# Substitutions in a minibinder against bacterial flavin reductase

Target, bacterial flavin reductase: MTQLPDMTQVFDTMRSGLAIVTTAYRRKPAGCTTTWISRVSFEPPLVAVFLSPQRGTLEMIRKGKRFAINFLGEDGLALARQFGFSSGADKFADVQYETGQTGAPILRAAVSYLDCRLERIEKFGDHEMVLGKVQHAAIQRPDAPAVYDPATFFLNGERAESANEAHHG

Starting binder: NNIDGATLDKDAVRDAFKAANGLADDEDVEVVVGKPVLVEDEDEGRWKFNVVVYLYVDDDVTYTDLIIYVPN

This is the structural model for those sequences.
């Protein structure tokens, strides 16, 4: 069997946004950081994110049938790390948010957002595609949106642990 | 005209939804109210609310979309 080369450096050349996916189920919010985001369709307006089933947010989206994509600005790195690496704690305790039209949290710190109804979840290898139909969208702040840069996102040592896999985006 | 956005009584919507659908008082119903939009179809206009009503039954959830108009 041919062994694939180390693709980390190649994938690091992909430029992507930095966002927090949020949802709610029975009035309890959940959220996680992701960079695996794509527009899927203009009409109907569809967007996708890809989440590991190890992320509790995925099950909350499945149950709540709603989610929002909260795009962060350049000043959002700390918040992105909070939602990307924190475990167990109430990630929302010190975060300002409002309830979107679907009931998904809209983070006040977001530059812009897509507020979505869940259309479908489908398995693709070790991740699941979360397809959403956009119900509402807005720009909240004039700030420039962040571009994900793995070199500045990961602190020393964190990348090696991520290469062992459980957390990607 | 009202300069401030209108509000919608979520509890009234929940109670009406339960009554219209024959639901018991202890049924888990959540009302989500979107930001209202002023629709000017007359001199005074109306506030349009997009509302989602979630009904939770065991591990399942269903939802109903409503549009509610409130006088300006």
């Amino acid at each position: 069997m041919t062994q694939l080369p180390d693709m980390t450096q190649v994938f690091d050349t992909m430029r992507s946004g930095l966002a927090i996916v949020t949802t709610a189920y029975r009035r309890k919010p959940a959220g996680c950081t992701t960079t695996w985001i794509s527009r899927v369709s203009f009409e109907p307006p569809l967007v996708a994110v890809f989440l590991s089933p190890q992320r509790g947010t995925l099950e909350m989206i499945r149950k709540g049938k709603r989610f929002a994509i909260n795009f962060l600005g350049e000043d959002g790195l700390a918040l992105a790390r909070q939602f990307g690496f924190s475990s167990g704690a109430d990630k929302f305790a010190d975060v300002q948010y409002e309830t979107g039209q679907t009931g998904a949290p809209i983070l006040r710190a977001a530059v812009s957002y897509l507020d979505c109804r869940l259309e479908r979840i489908e398995k693709f290898g070790d991740h699941e595609m979360v397809l959403g139909k956009v119900q509402h969208a807005a720009i909240q702040r004039p700030d420039a949106p962040a571009v994900y840069d793995p070199a500045t996102f990961f602190l020393n040592g964190e990348r090696a642990e991520s290469a062992n896999e459980a957390h990607h985006g | 005209n009202n300069i401030d956005g209108a509000t919608l009584d979520k509890d009234a919507v929940r109670d009406a939804f339960k009554a219209a659908n024959g639901l018991a008082d202890d049924e888990d119903v959540e009302v989500v109210v979107g930001k209202p939009v002023l629709v000017e179809d007359e001199d005074e206009g109306r506030w349009k609310f997009n509302v989602v009503v979630y009904l939770y039954v065991d591990d399942d959830v269903t939802y109903t979309d409503l549009i509610i108009y409130v006088p300006n």

All structures and binding effects described here are computed, not measured.

## The binder surface facing target Q101 and Y25–R27

The first trial makes the substitution K35I, at a binder loop lysine with no steady target contact. The modelled interface is essentially unchanged in quality, and the starting binder remains the parent sequence. I35 only grazes target Q101, while binder Y54 loses its hydrogen bond to target R66 at no evident net cost.

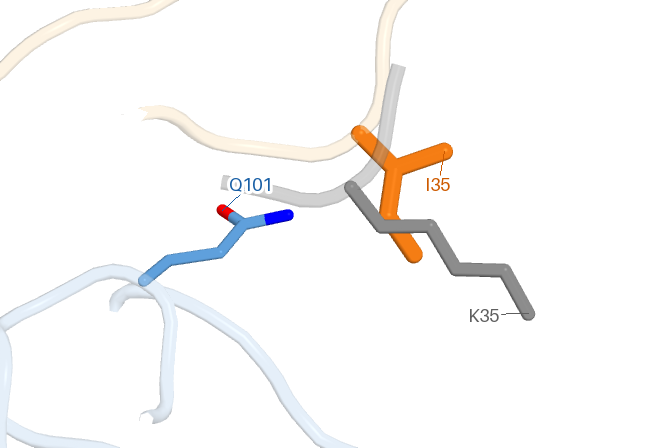
K35I near target Q101, with the old side chain in gray, the new one in orange and target residues in blue. In every panel, a dashed line is a polar contact in that particular model; the text counts only contacts that most of the models share.

Y56M replaces a tyrosine in binder strand 3 that packs against target Y25 and R26 and hydrogen-bonds to R66 and the R26 backbone. The variant underperforms in silico and is dropped. M56 makes only glancing contact with target Y25, R26 and R27, and the bond from binder Y54 to target R66 disappears. Methionine probably cannot replace a flat ring that both packs against the target and positions a hydroxyl.

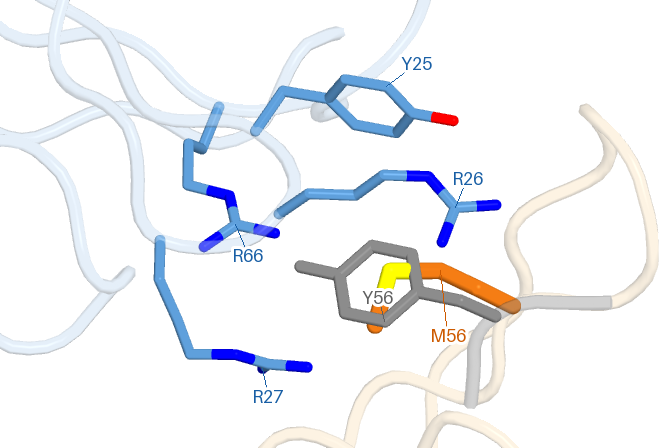
Y56M with target Y25, R26, R27 and R66.

E30K/Y54W/Y56R changes Y56 along with two other binder residues. E30 lies against target R27 and forms a salt bridge with R66, while Y54 rests on R66 and hydrogen-bonds to it and to the target T102 backbone. The variant underperforms severely in silico and is discarded. No reliable pose emerges, so its contacts are unknown, but repulsion between the added positive charges and the target arginines is plausible.

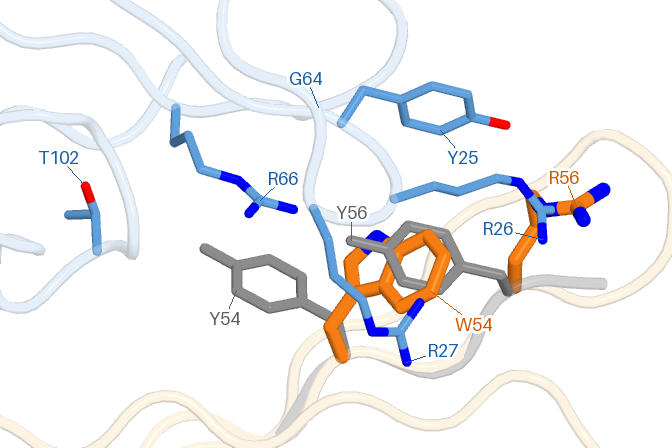
Y56R and Y54W, laid onto the parent pose, with target residues including Y25, R26, R66 and T102.

D28S/Y54F/Y56F alters the same tyrosines and binder D28, a loop residue that forms salt bridges with target R26 and R27. The modelled interface deteriorates sharply, and the parent sequence stays. The binder cannot be placed with confidence. Aromatic rings alone appear insufficient once the hydroxyls and the carboxylate are removed, although the trial does not separate these losses.

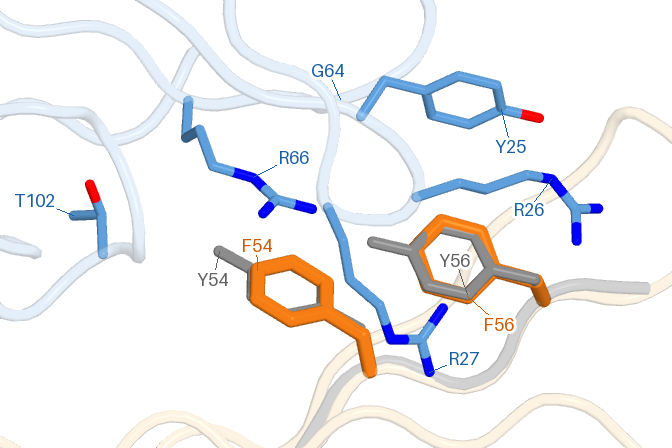
Y56F and Y54F, laid onto the parent pose, with target residues including Y25, R26, R66 and T102.

G34A adds a methyl group to a binder loop glycine that brushes target Q101. Performance in silico is about level, and the substitution is not kept. A34 packs against Q101 and binder Y54 against target T102, but binder E30 loses its salt bridge to target R66. These changes may offset one another or may each matter little.

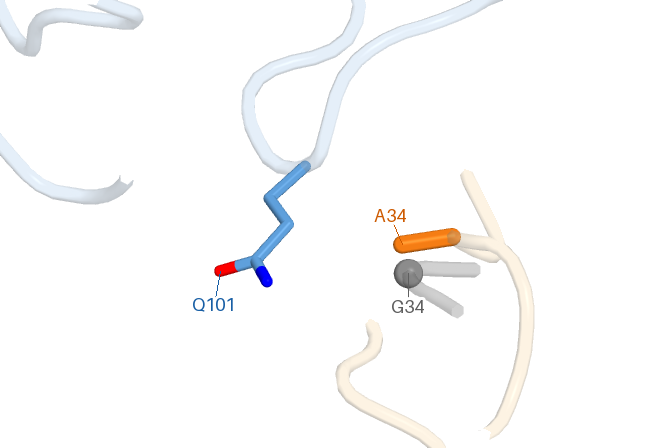
G34A beside target Q101.

D28N/Y56R/D58N changes three binder residues that engage target R26: D28 by a salt bridge, Y56 by packing and hydrogen bonding, and loop residue D58 through its backbone. This combination underperforms by a wide margin in silico and is set aside. It yields no dependable pose. Removing two acids and adding an arginine probably makes the binder a poor electrostatic match for this basic target loop.

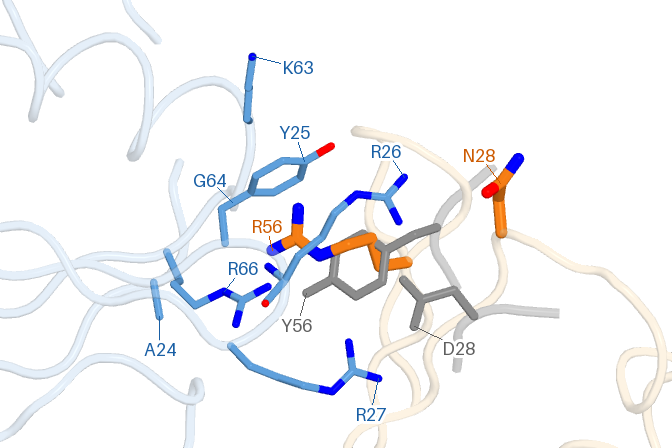
Y56R and D28N, laid onto the parent pose, with target residues including Y25, R26, R27 and R66.

## The edge near target K63 and K65, and the binder strands

V61A shortens a valine in binder strand 4 that packs against target K65. The modelled interface improves, and V61A enters the parent sequence. A61 itself only skims target K63 and K65, but binder D59 now packs against K63, the binder D58 backbone hydrogen-bonds to target Y25, and binder Y54 rests on target T102. The salt bridge from binder E30 to target R66 is lost. The smaller side chain may let the neighbouring binder loop settle closer to the target.

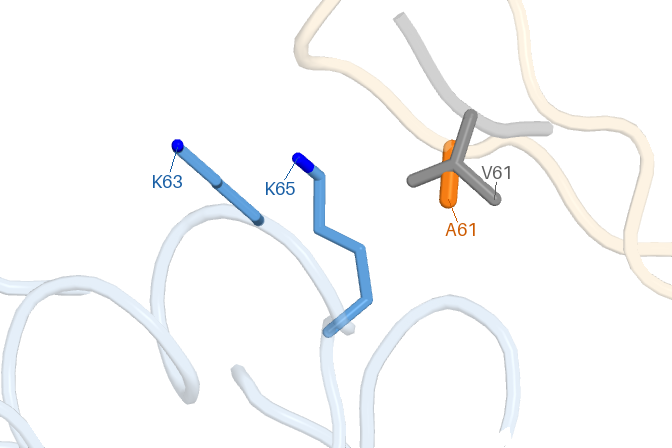
V61A with target K63 and K65.

V39S places a hydroxyl in binder strand 2, at a position without stable target contact. The variant roughly matches the parent sequence in silico and is not retained. S39 also stays clear of the target, which probably explains the result. New packing between binder Y63 and target K65 brings no evident benefit.

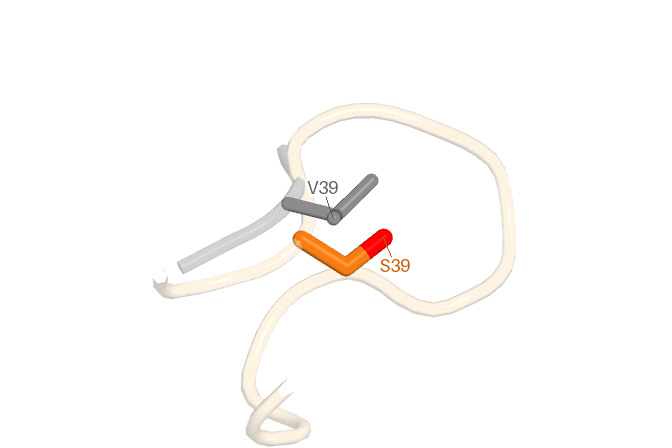
V39S, with no target residue close enough to be drawn.

V57A trims a residue in binder strand 3 that lightly touches target R26. The modelled interface neither improves nor deteriorates appreciably, so valine stays. A57 keeps the light contact, binder Y63 packs against target K65, and binder Y56 loses its hydrogen bond to the R26 backbone. That bond may therefore be a minor part of what Y56 contributes.

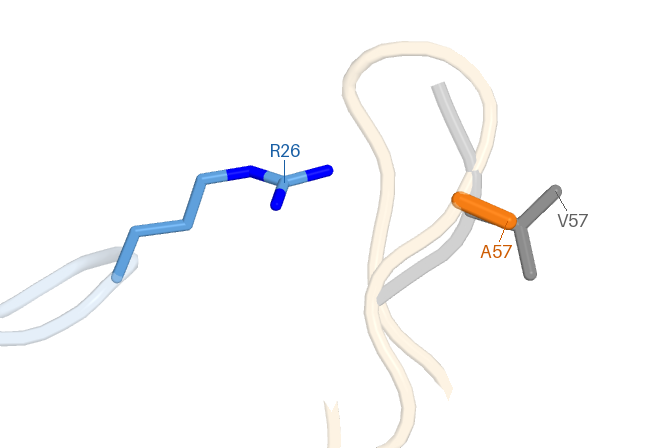
V57A beside target R26.

## The target R26–R27 loop and the binder periphery

V29Y/Y54W/Y56D changes binder V29, whose strand 1 backbone hydrogen-bonds to target R27, and the tyrosines that engage target Y25, R26, R66 and T102. In silico the variant underperforms heavily and is dropped. Its position on the target is uncertain. An acid at 56 might seem suited to the nearby arginines, but any attraction apparently fails to offset the lost ring or the added bulk at 29 and 54.

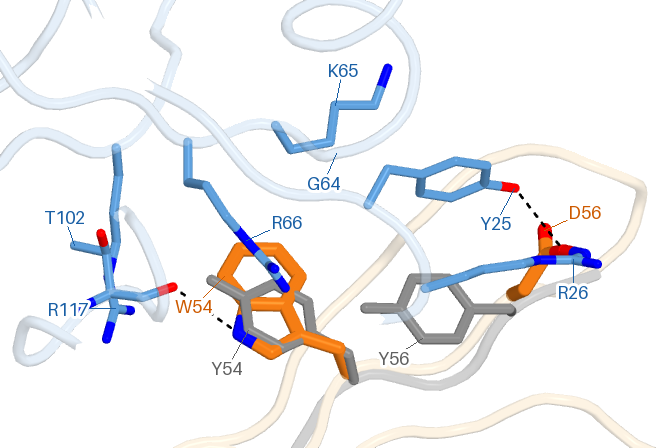
Y54W and Y56D with target residues including Y25, R26, R66 and T102.

D28H alone replaces the binder aspartate that pairs with target R26 and R27. The modelled interface deteriorates greatly, and aspartate is retained. H28 packs against R26 but forms no salt bridge. Binder V29 and E30 lose their contacts with R27, and binder D59 loses a salt bridge to target K63, although E30 regains its bridge to target R66. A mostly neutral histidine probably cannot anchor the arginine pair as a carboxylate does.

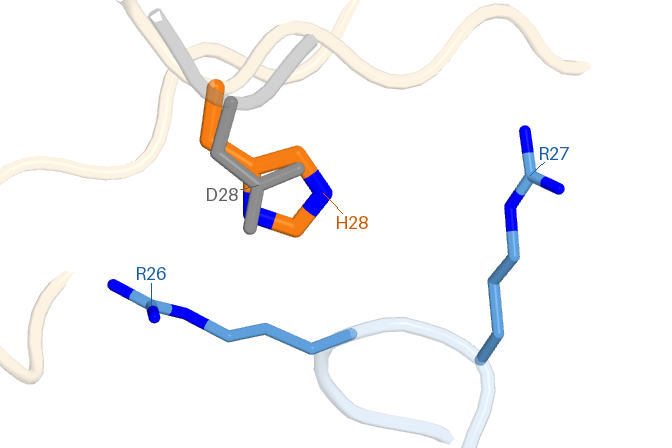
D28H with target R26 and R27.

N2D introduces an acid near the binder's N-terminus, where asparagine has no lasting target contact. The result in silico is about the same, and the parent sequence stands. D2 makes no steady contact either, suggesting that extra negative charge does little without a partner on the target.

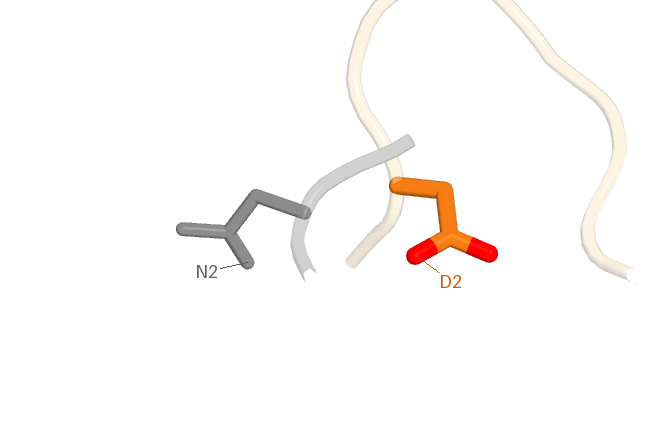
N2D, with the old binder laid onto the new pose and no target residue close enough to be drawn.

## Target E98–Q101 and the wider binding face

K35I/V37P/L55E changes binder loop residues K35 and V37 and strand 3 residue L55, none of which contacts the target consistently. The variant outperforms the parent sequence in silico and replaces it, carrying V61A along. I35 now packs against target E98 and I106, while its backbone hydrogen-bonds to Q101 and to the T99 backbone. P37 and E55 make no steady target contact, and binder Y56 loses its bond to the target R26 backbone.

The new contacts centre on I35, yet K35I alone is neutral in the starting binder. Proline may restrict the loop to a shape that presents isoleucine to the target strand, but L55E or the V61A background could also contribute. The gain can be assigned only to the combination.

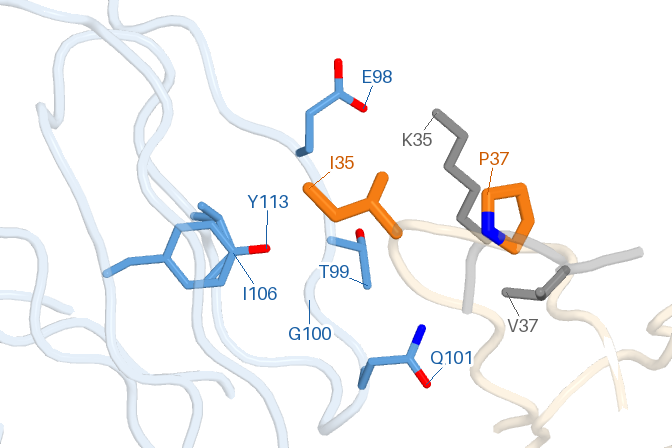
K35I and V37P, with the old binder laid onto the new pose, near target E98, T99, Q101 and I106.

D28Q puts a longer, neutral amide in place of the binder carboxylate that bridges target R26 and R27. It underperforms drastically in silico and is not adopted. Q28 scarcely reaches R26, and binder Y54 loses its hydrogen bond to target R66. Restored contacts from binder E30 to R66 and from binder Y56 to the R26 backbone do not compensate. Together with D28H, this points to a need for negative charge at 28, though aspartate's short length may also matter.

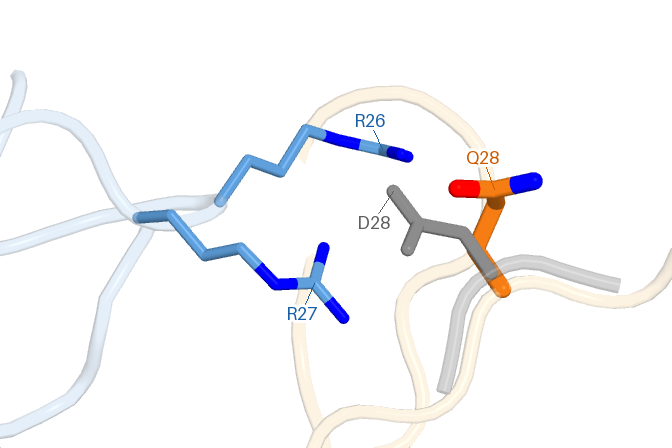
D28Q with target R26 and R27.

V29Q/D60Y/Y63W changes binder V29, bonded through its backbone to target R27, and two strand 4 residues: D60, which forms a salt bridge with target K65, and Y63, which lies against target R117. The modelled interface deteriorates steeply, and the variant is discarded. Q29 and W63 preserve their predecessors' contacts, but Y60 only brushes K65. The pose shifts, breaking the binder D28 salt bridges and the packing of binder I35 against target E98. These losses probably outweigh gains such as binder P37 meeting target H136, though no single substitution can be blamed.

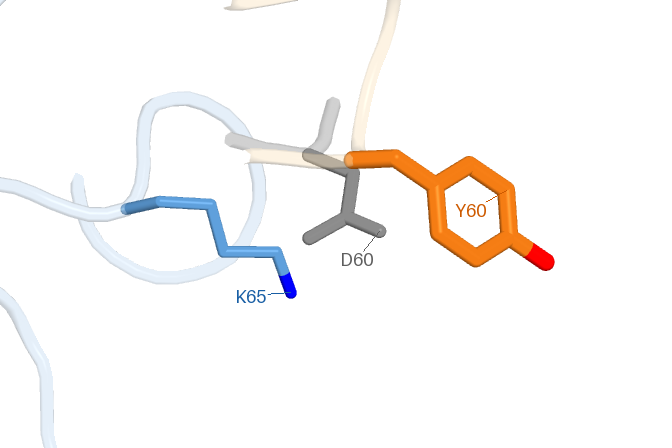
D60Y near target K65, with the old binder laid onto the new pose.

I35Y/Y54N/A61D alters binder I35, seated against target E98 and I106; Y54, which engages target R66 and T102; and A61, which skims target K63 and K65. The variant greatly underperforms in silico and is not kept. In a shifted pose, Y35 packs against target K133 and Q135, N54 hardly contacts R66, and D61 engages target Y25 and forms a salt bridge with R26. Binder D28 loses its own bridge to R26, and binder V32 moves from target G103 to T102. The new contacts appear to be poor replacements for the original arrangement.

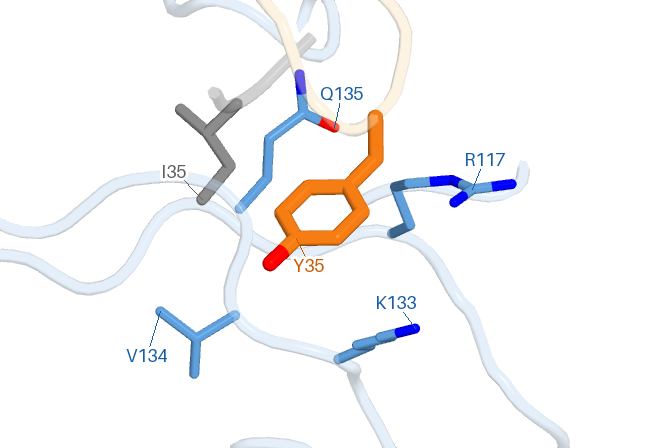
I35Y near target R117, K133, V134 and Q135, with the old binder laid onto the new pose.

Y54R/Y56I/Y63M replaces the binder tyrosines that lie against target R66 and T102, Y25 and R26, and R117, respectively. The modelled interface deteriorates severely, leaving the parent sequence in place. No trustworthy pose is obtained. Loss of aromatic packing and hydroxyl bonds is a likely cause, perhaps compounded by a positive charge next to target R66.

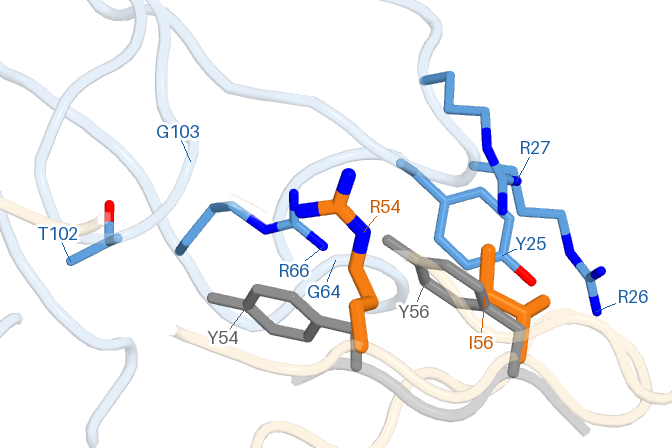
Y54R and Y56I, laid onto the parent pose, with target residues including Y25, R26, R66 and T102.

## The complete interface

The best design carries K35I/V37P/L55E/V61A. It far outperforms the starting binder in silico, and its interface is predicted with confidence.

Final binder: NNIDGATLDKDAVRDAFKAANGLADDEDVEVVVGIPPLVEDEDEGRWKFNVVVYEYVDDDATYTDLIIYVPN

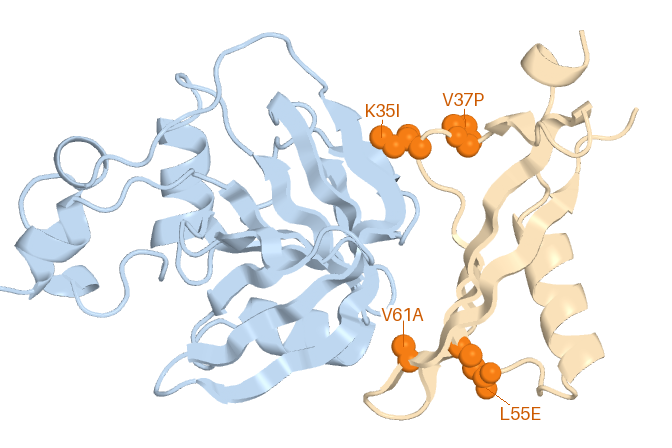
The final complex, with the target in pale blue, the binder in pale orange and side chains that differ from the start as orange spheres.

The predictions favor a binder that meets this target's basic surface with well-placed acids. Aspartate at binder position 28, facing target R26 and R27, has the clearest support, since both single neutral replacements greatly weaken predicted binding. Binder D59, D60 and D65 pair with target K63, K65 and R117, respectively, although none is tested alone. The bridge from binder E30 to target R66 appears dispensable.

The predictions also favor tyrosines at binder positions 54 and 56, where the rings pack against the target and the hydroxyls can reach target R66. The evidence is direct for 56, whereas 54, like binder Y63 against target R117, changes only in combinations. A small side chain is preferred at binder position 61. Isoleucine at 35, accompanied by P37 and E55, extends the modelled interface to target E98, T99 and I106.

The changes to avoid, according to these predictions, are neutralizing binder position 28, replacing the central tyrosines, and combinations that bring positive charge toward the target arginines or bulky residues into established contacts. Additional contacts are not expected to help when they come at the expense of the D28 salt bridges.